# Designing a nanobody against NirD, edit by edit

A tryptophan, flanked by a valine and a proline, sits in a loop of our target: NirD, the small subunit of nitrite reductase, from an unclassified Neptuniibacter. The binder is a 126-residue nanobody. Every structure and outcome here is a computer prediction, untested by experiment.

Target: MTTIDSNAEWIDLCSKNDLIPHSGVAAMHEGQQIALFYIPEYENEIFAVGNNDPFSGSNVLSRGLIGDLQGEPMVASPLYKQHFSLSSGACIEEPDVSVPVWPARFVDDQVQIML

Starting nanobody: QVQLVESGGGLVQAGGSLRLSCAVSGRIRVNSIMGWFRQAPGKEREFVATIWLFNGITLYADSVKGRFTISRDTAKNMVFLQMNSLKIEDTALYYCAVIEPGVGTYIRSPSSVNYWGQGTQVTVSS

The predicted pose of the binder on its target:
Amino acid sequence: MTTIDSNAEWIDLCSKNDLIPHSGVAAMHEGQQIALFYIPEYENEIFAVGNNDPFSGSNVLSRGLIGDLQGEPMVASPLYKQHFSLSSGACIEEPDVSVPVWPARFVDDQVQIML
Amino acid sequence: QVQLVESGGGLVQAGGSLRLSCAVSGRIRVNSIMGWFRQAPGKEREFVATIWLFNGITLYADSVKGRFTISRDTAKNMVFLQMNSLKIEDTALYYCAVIEPGVGTYIRSPSSVNYWGQGTQVTVSS
């Protein structure tokens, strides 16, 4: 147990049944809109990123097109087409820009994120 | 209260190596990004390297890529910067930084940093 790894808690965000393989859904937690992507081909299967597209200001990333760049899962924004890593949140086209990402997992048919 | 304490700076000849360490106390978010920025005399503070704490992904400034390596030890709450093949232009005050990501975070910008250390001096001589 460490201060970096500290008292962050896994919280239940939604049911696994709310997810569709190879696509995203939006979930809300305490005013934060979170895009969840279920991609069973990856070891970690589920990815959580901020739903807000920083270039448009709109909460749309959950509706983006999922892709893969050299083994790294990506989503393309449906509005301006920038690509964001689902692992780091980093934008490919504008590498200075990132969206938040969170650890995510399935437990007992629930999707959990760590805050 | 979050505090960052850097160590490992010093005087080294060009071509040499140093390893910087940053110890973190207090609570930071699990999705925090940690890293190193540097400031040479008369210049603005500039991005060097970052690491995402929970998954270990790294990003480097072009000027240090291939020479510097950032790493983490989450069990000890530490982040490290291994600096190899040091050049005179690497001379600077090196700052540990914590970024807690928001909606759109400019991770190479000092203005995005939430917590800074006091800095550790690295001086590279010819």

Numbering is sequential along each chain, with no antibody scheme. A script chooses the edits and applies them to the template, the best design so far. CDR1, CDR2 and CDR3 are the nanobody's binding loops.

## 1. Do I28H, F54Y, P101V and T105V weaken binding?

Result: Yes, predicted binding falls sharply.

In the template, Ile28 (CDR1) touches target Ile4, and Phe54 (CDR2) rests against target Val101, Trp102 and Pro103. In CDR3, Pro101 meets target Pro100, while Thr105 makes a backbone hydrogen bond with target Ser98. The variant has no reliable placement, and no single edit can be blamed.

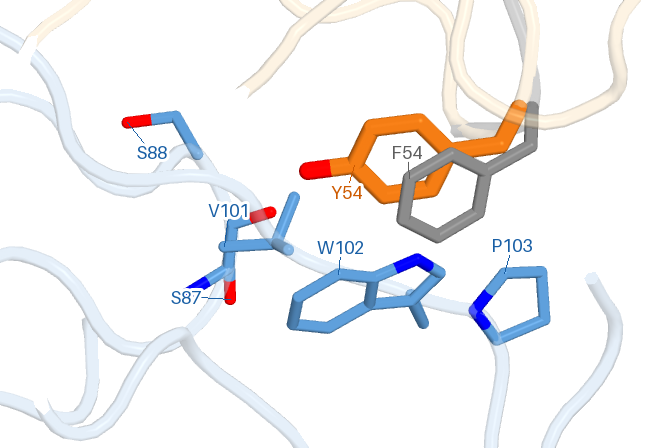
F54Y near target Val101, Trp102 and Pro103, with the variant laid onto the template's pose (old side chain gray, new orange, target blue). Each close-up shows one of several predicted models, with close polar atoms joined by dashes; a bond that most other predictions lack is treated as absent in the text.

## 2. Do R29P, F54Y, N55H and L59G leave binding unchanged?

Result: No, predicted binding goes far down.

Binder Arg29 (CDR1) and Leu59 (CDR2) have little target contact to lose, but Asn55 (CDR2) hydrogen-bonds to the backbone of target Ser87. Docking is again uncertain. The shared F54Y is a suspect, though proline and glycine could also reshape the loops.

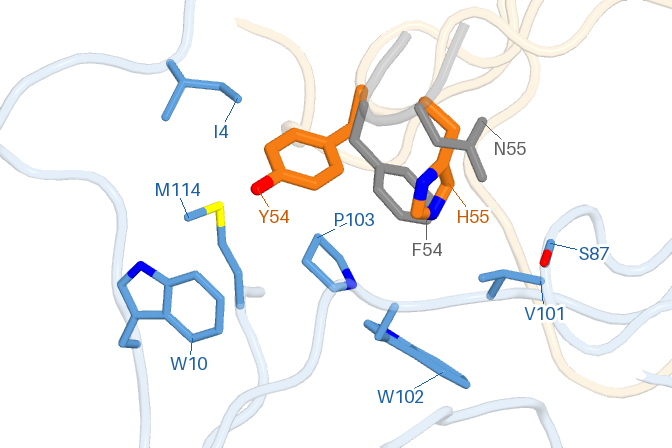
F54Y and N55H near target Ser87, Trp102 and Pro103.

## 3. How does F54Y alone compare with the template?

Result: It is predicted to underperform badly.

One added hydroxyl is enough to leave the pose unresolved. The hydrophobic patch at target Val101, Trp102 and Pro103 may offer that group neither room nor a partner.

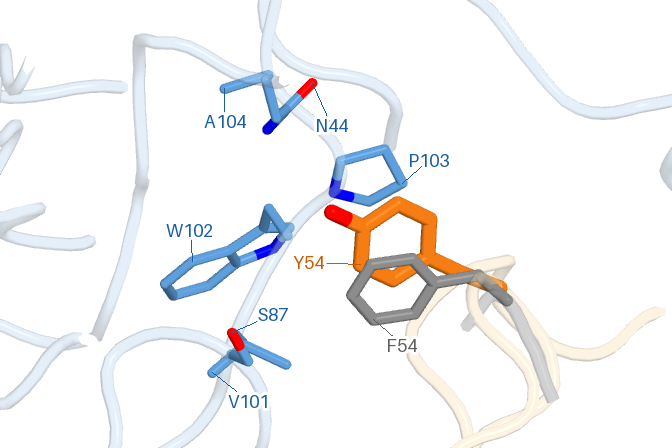
F54Y beside target Val101, Trp102 and Pro103.

## 4. Do M34L, F54L, L59Q and I107A increase binding, decrease it or leave it unchanged?

Result: A large predicted decrease.

Binder Met34 (CDR1) and Leu59 hardly engage the target. However, F54L removes the aromatic ring, and I107A trims a CDR3 residue that lies against target Ser98 and pairs backbones with target Asp96. Lost packing may explain why no dependable pose emerges.

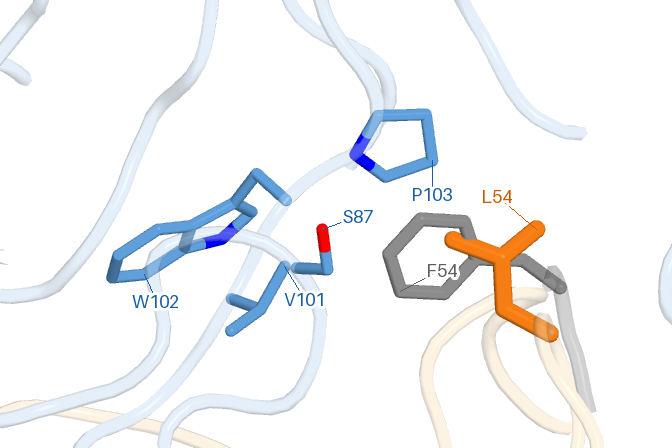
F54L beside target Val101, Trp102 and Pro103.

## 5. Does R108L weaken binding?

Result: Yes, the predicted loss is large.

Binder Arg108 (CDR3) lies against target Asp96 and forms a salt bridge with it. Leucine offers that acid neither charge nor side-chain hydrogen bonds, which probably explains why the variant cannot be placed with confidence.

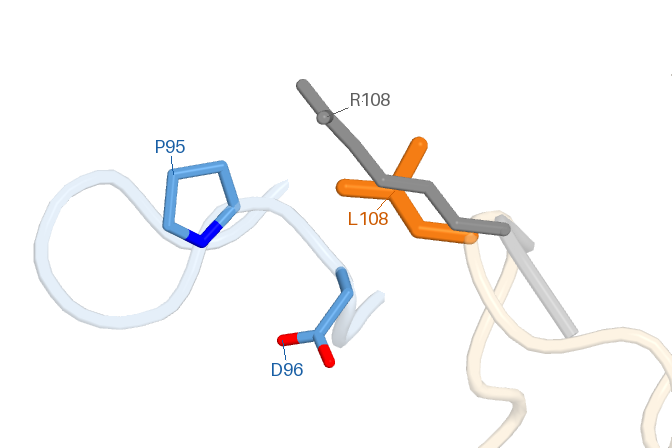
R108L near target Pro95 and Asp96.

## 6. Does V30A leave binding unchanged?

Result: No, predicted binding goes up.

Binder Val30 (CDR1) touches target Ala8, Pro103, Met114 and Leu115, whereas alanine keeps only Met114. The contacts do not explain the gain, though a smaller side chain may let the loop settle more easily. V30A joins the template.

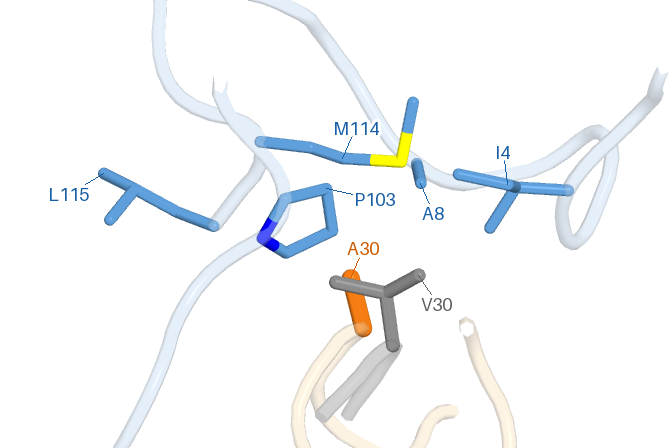
V30A near target Ala8, Pro103, Met114 and Leu115.

## 7. How does the variant with F54L, N55D, G102D and I107V compare?

Result: It probably falls far short of the template.

The binder loses its Phe54 ring and shortens Ile107. It also gains acids at position 55, which faces the backbone of target Ser87, and at CDR3 position 102, where glycine skims target Ser98, Val99 and Pro100. Any of these could account for the uncertain docking.

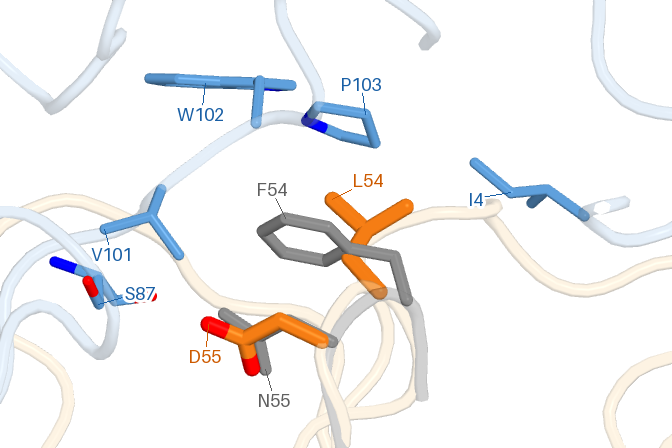
F54L and N55D near target Ser87 and Trp102, with the variant laid onto the template's pose.

## 8. Does G102M raise, lower or preserve binding?

Result: It lowers predicted binding.

Binder Gly102 only grazes target Ser98 to Pro100. The methionine makes a backbone hydrogen bond to target Gln32 instead, yet the design suffers. This CDR3 position may need glycine's small size or flexibility.

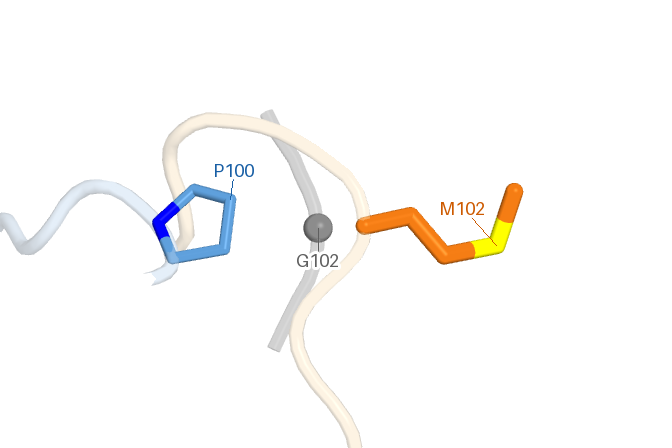
G102M near target Pro100.

## 9. Do N31T, N55Q, G104Y and R108K weaken binding?

Result: Yes, predicted binding drops steeply.

Binder Asn31 (CDR1) hydrogen-bonds to the backbone of target Val101 and leans on target Trp102. The edits to Asn31, Asn55 and Arg108 look mild, but each changes the reach of a polar contact. G104Y adds bulk in CDR3 near target Pro54. No trustworthy pose remains to separate their effects.

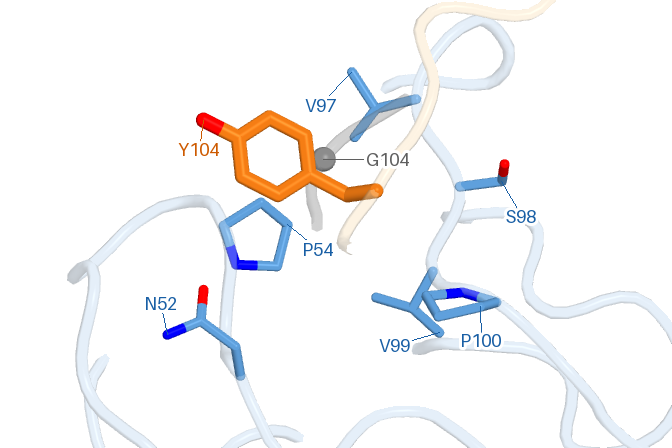
G104Y near target Pro54, Val97 and Ser98.

## 10. Do F54W, G102E, I107Y and R108N leave binding unchanged?

Result: No, modelled binding goes down greatly.

Binder positions 54, 102 and 107 all grow, and position 108 loses the charge that pairs with target Asp96. The pose is unresolved. Variants 5 and 8 make the edits at 108 and 102 plausible contributors.

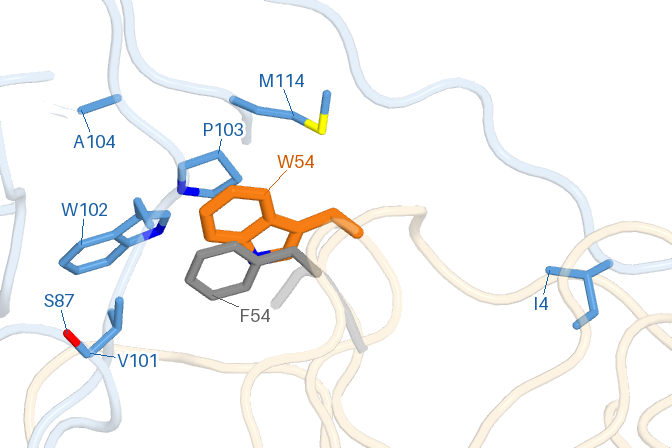
F54W beside target Val101, Trp102 and Pro103.

## 11. How does the variant with N31S, F54H, I57V and P101T compare?

Result: It is expected to do far worse than the template.

Serine shortens the binder's reach toward target Val101, while histidine and threonine bring polarity to hydrophobic contacts. I57V trims a CDR2 side chain lying against target Ser87 and Ser88. No clear binding mode appears, and the cause stays open.

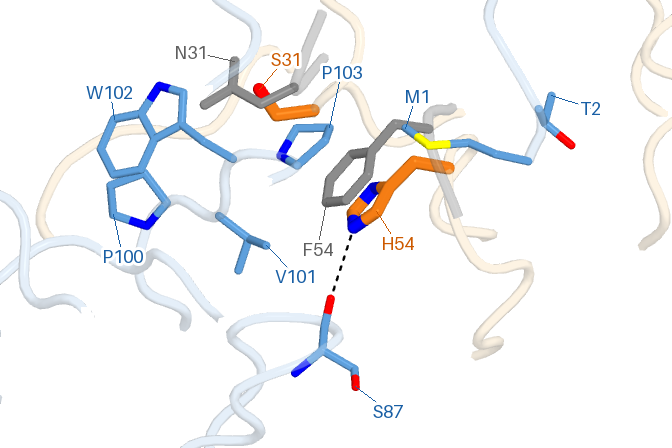
F54H and N31S near target Val101, Trp102 and Pro103.

## 12. Is binding increased, decreased or unchanged by W52Q, F54W, I57T and Y106K?

Result: Decreased, in the prediction.

In CDR2, Gln52 keeps Trp52's hydrogen bond to the backbone of target Ser88, and Trp54 covers the same patch as phenylalanine. Binder Thr57 loses target Ser87, and Lys106 (CDR3) only brushes target Asp96 and Val97, where tyrosine sat snugly. Thinner packing may be the cost. Tryptophan at binder position 54 can evidently keep a pose, so it alone is unlikely to explain variant 10.

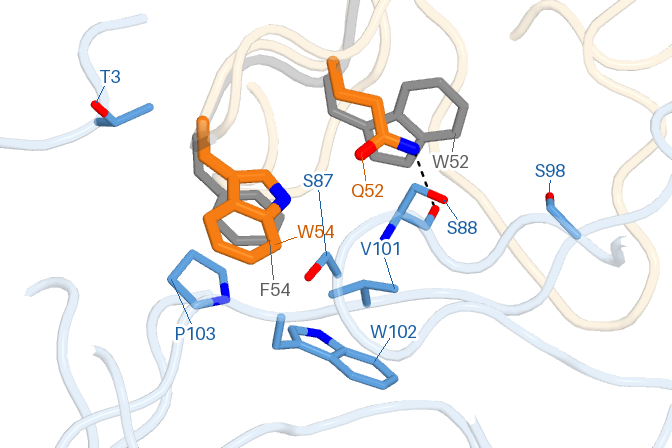
F54W and W52Q near target Ser88, Val101 and Trp102.

## 13. Do P101Y, G102E, V103Y and T105S weaken binding?

Result: Yes, heavily, according to the model.

All lie in CDR3. Binder Tyr101 gains a hydrogen bond to target Ser98, and Ser105 keeps its backbone bond there. But binder Tyr103 loses valine's contacts with target Asn52 and Pro54, and Glu102 merely grazes target Gln32. Several bulky neighbors may distort the loop.

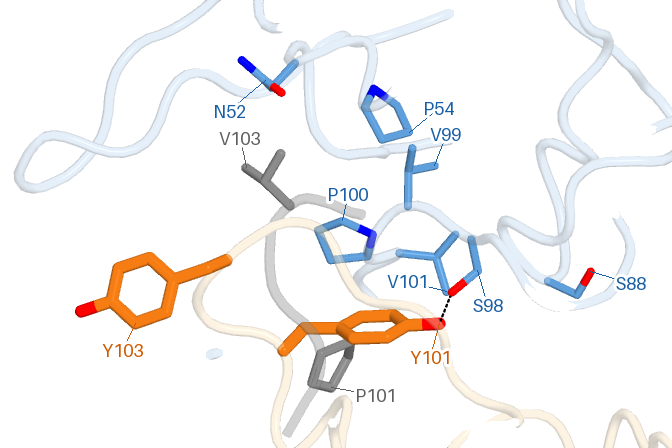
P101Y and V103Y near target Asn52, Pro54, Ser98 and Pro100.

## 14. Do L53Y, I57Y, G104F and Y106K leave binding unchanged?

Result: No, computed binding goes up.

Binder Tyr57 reaches target Glu72 with a hydrogen bond and stays against target Ser88. Binder Phe104 settles on target Pro54, a good partner for an aromatic ring, as binder Val103 leaves it. Binder Lys106 rests against target Asp96, while Tyr53 (CDR2), like the leucine before it, makes no lasting contact.

Binder Arg108 trades its salt bridge for a backbone hydrogen bond to target Asp96, so that bridge is dispensable here. No edit can claim the gain alone, and all four join the template.

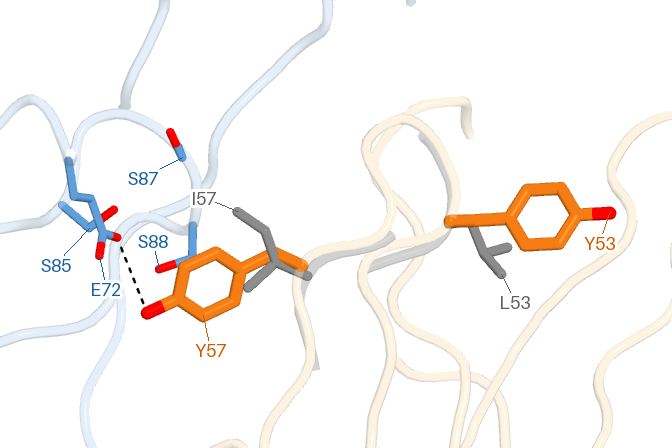
I57Y and L53Y with target Glu72, Ser87 and Ser88.

## 15. How does N31I compare with the template?

Result: It probably underperforms by a wide margin.

Isoleucine is similar in size to binder Asn31, but its side chain cannot hydrogen-bond to the backbone of target Val101. The pose becomes unreliable, suggesting that this bond anchors CDR1 beside target Trp102.

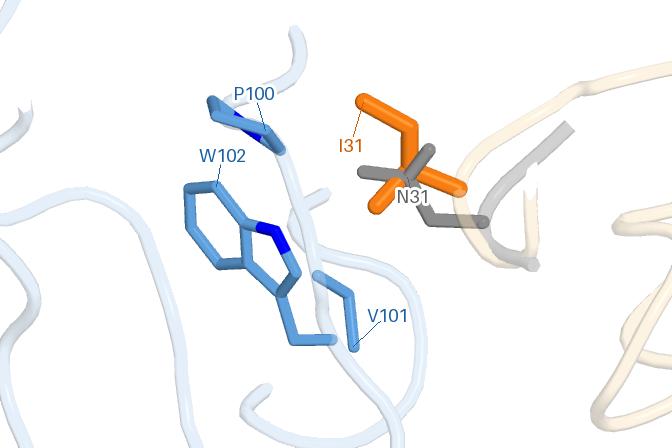
N31I near target Pro100, Val101 and Trp102.

## 16. Does Y57E increase binding, decrease it or leave it unchanged?

Result: Predicted binding is about unchanged.

Binder Glu57 gives up the hydrogen bond to target Glu72 and puts a like charge nearby, while touching target Ser87 and Ser88. Binder Lys106 also slips off target Asp96. The contacts do not explain this tolerance, but Tyr57's bond seems unlikely to have driven variant 14. The template keeps tyrosine.

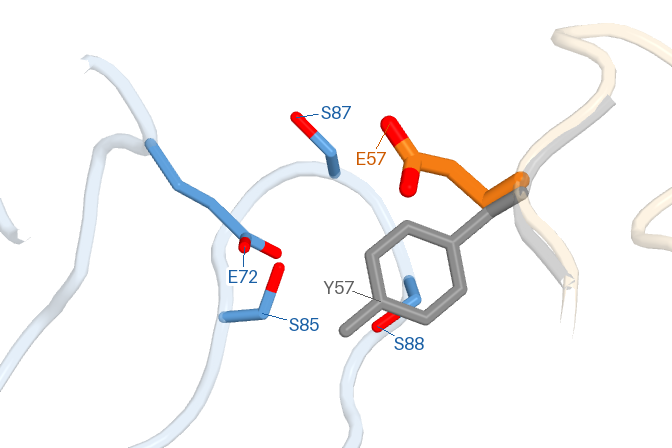
Y57E near target Glu72, Ser87 and Ser88.

## 17. Does R27N weaken binding?

Result: No, predicted binding looks unaffected.

In this template, Arg27 (CDR1) only brushes target Glu9. Asparagine touches target Asp5 instead, and binder Ile107 gains contact with target Asp96. Position 27 appears peripheral, and the edit is not carried forward.

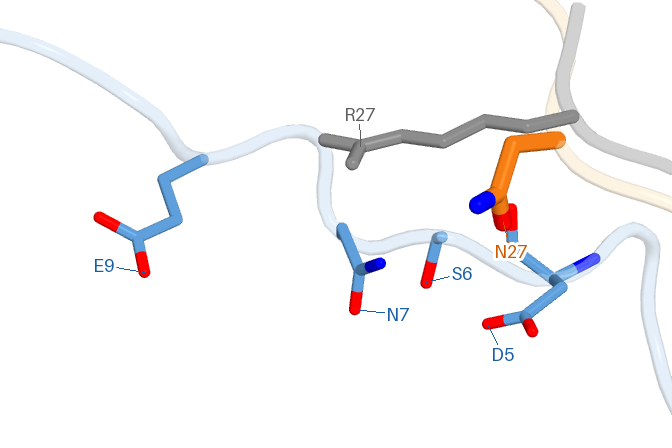
R27N near target Asp5, Asn7 and Glu9.

## 18. Does W52T leave binding unchanged?

Result: Yes, the prediction is about the same.

Threonine loses binder Trp52's hydrogen bond and most of its contact with target Ser88. Binder Tyr57 also loses its bond to target Glu72. Neither bond seems essential, and the template stays as it is.

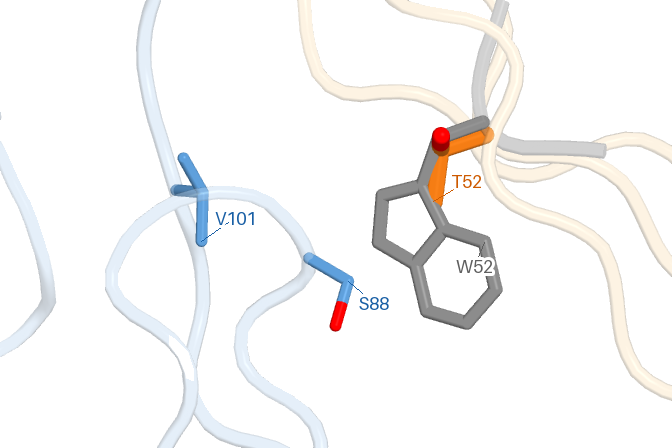
W52T near target Ser88 and Val101.

## What this target wants

The best design is variant 14, carrying V30A, L53Y, I57Y, G104F and Y106K. It is predicted to bind far better than the start, with moderate confidence in its interface.

Final nanobody: QVQLVESGGGLVQAGGSLRLSCAVSGRIRANSIMGWFRQAPGKEREFVATIWYFNGYTLYADSVKGRFTISRDTAKNMVFLQMNSLKIEDTALYYCAVIEPGVFTKIRSPSSVNYWGQGTQVTVSS

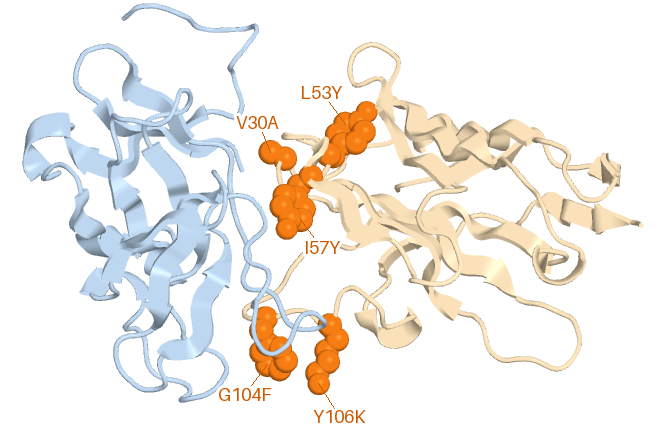
The final complex, with the target pale blue, the binder pale orange and side chains that differ from the start as orange spheres.

The predictions favor a binder that grips the target's Val101, Trp102 and Pro103 with Phe54 for hydrophobic packing and Asn31 for a hydrogen bond to the target backbone. Beside them, they prefer a small alanine at binder position 30, which in the final design touches target Pro103, Met114 and Leu115.

In CDR3, they favor Gly102 and Arg108, with the latter against target Asp96. The best design also pairs the backbones of Thr105 and Ile107 with target Ser98 and Asp96, and carries Phe104 and Lys106, though none of these is tested alone. Binder positions 27, 52 and 57 look more forgiving.

On the binder, the predictions argue against a hydroxyl on the ring at 54, a hydrophobic replacement at 31 or 108, and a long side chain at 102.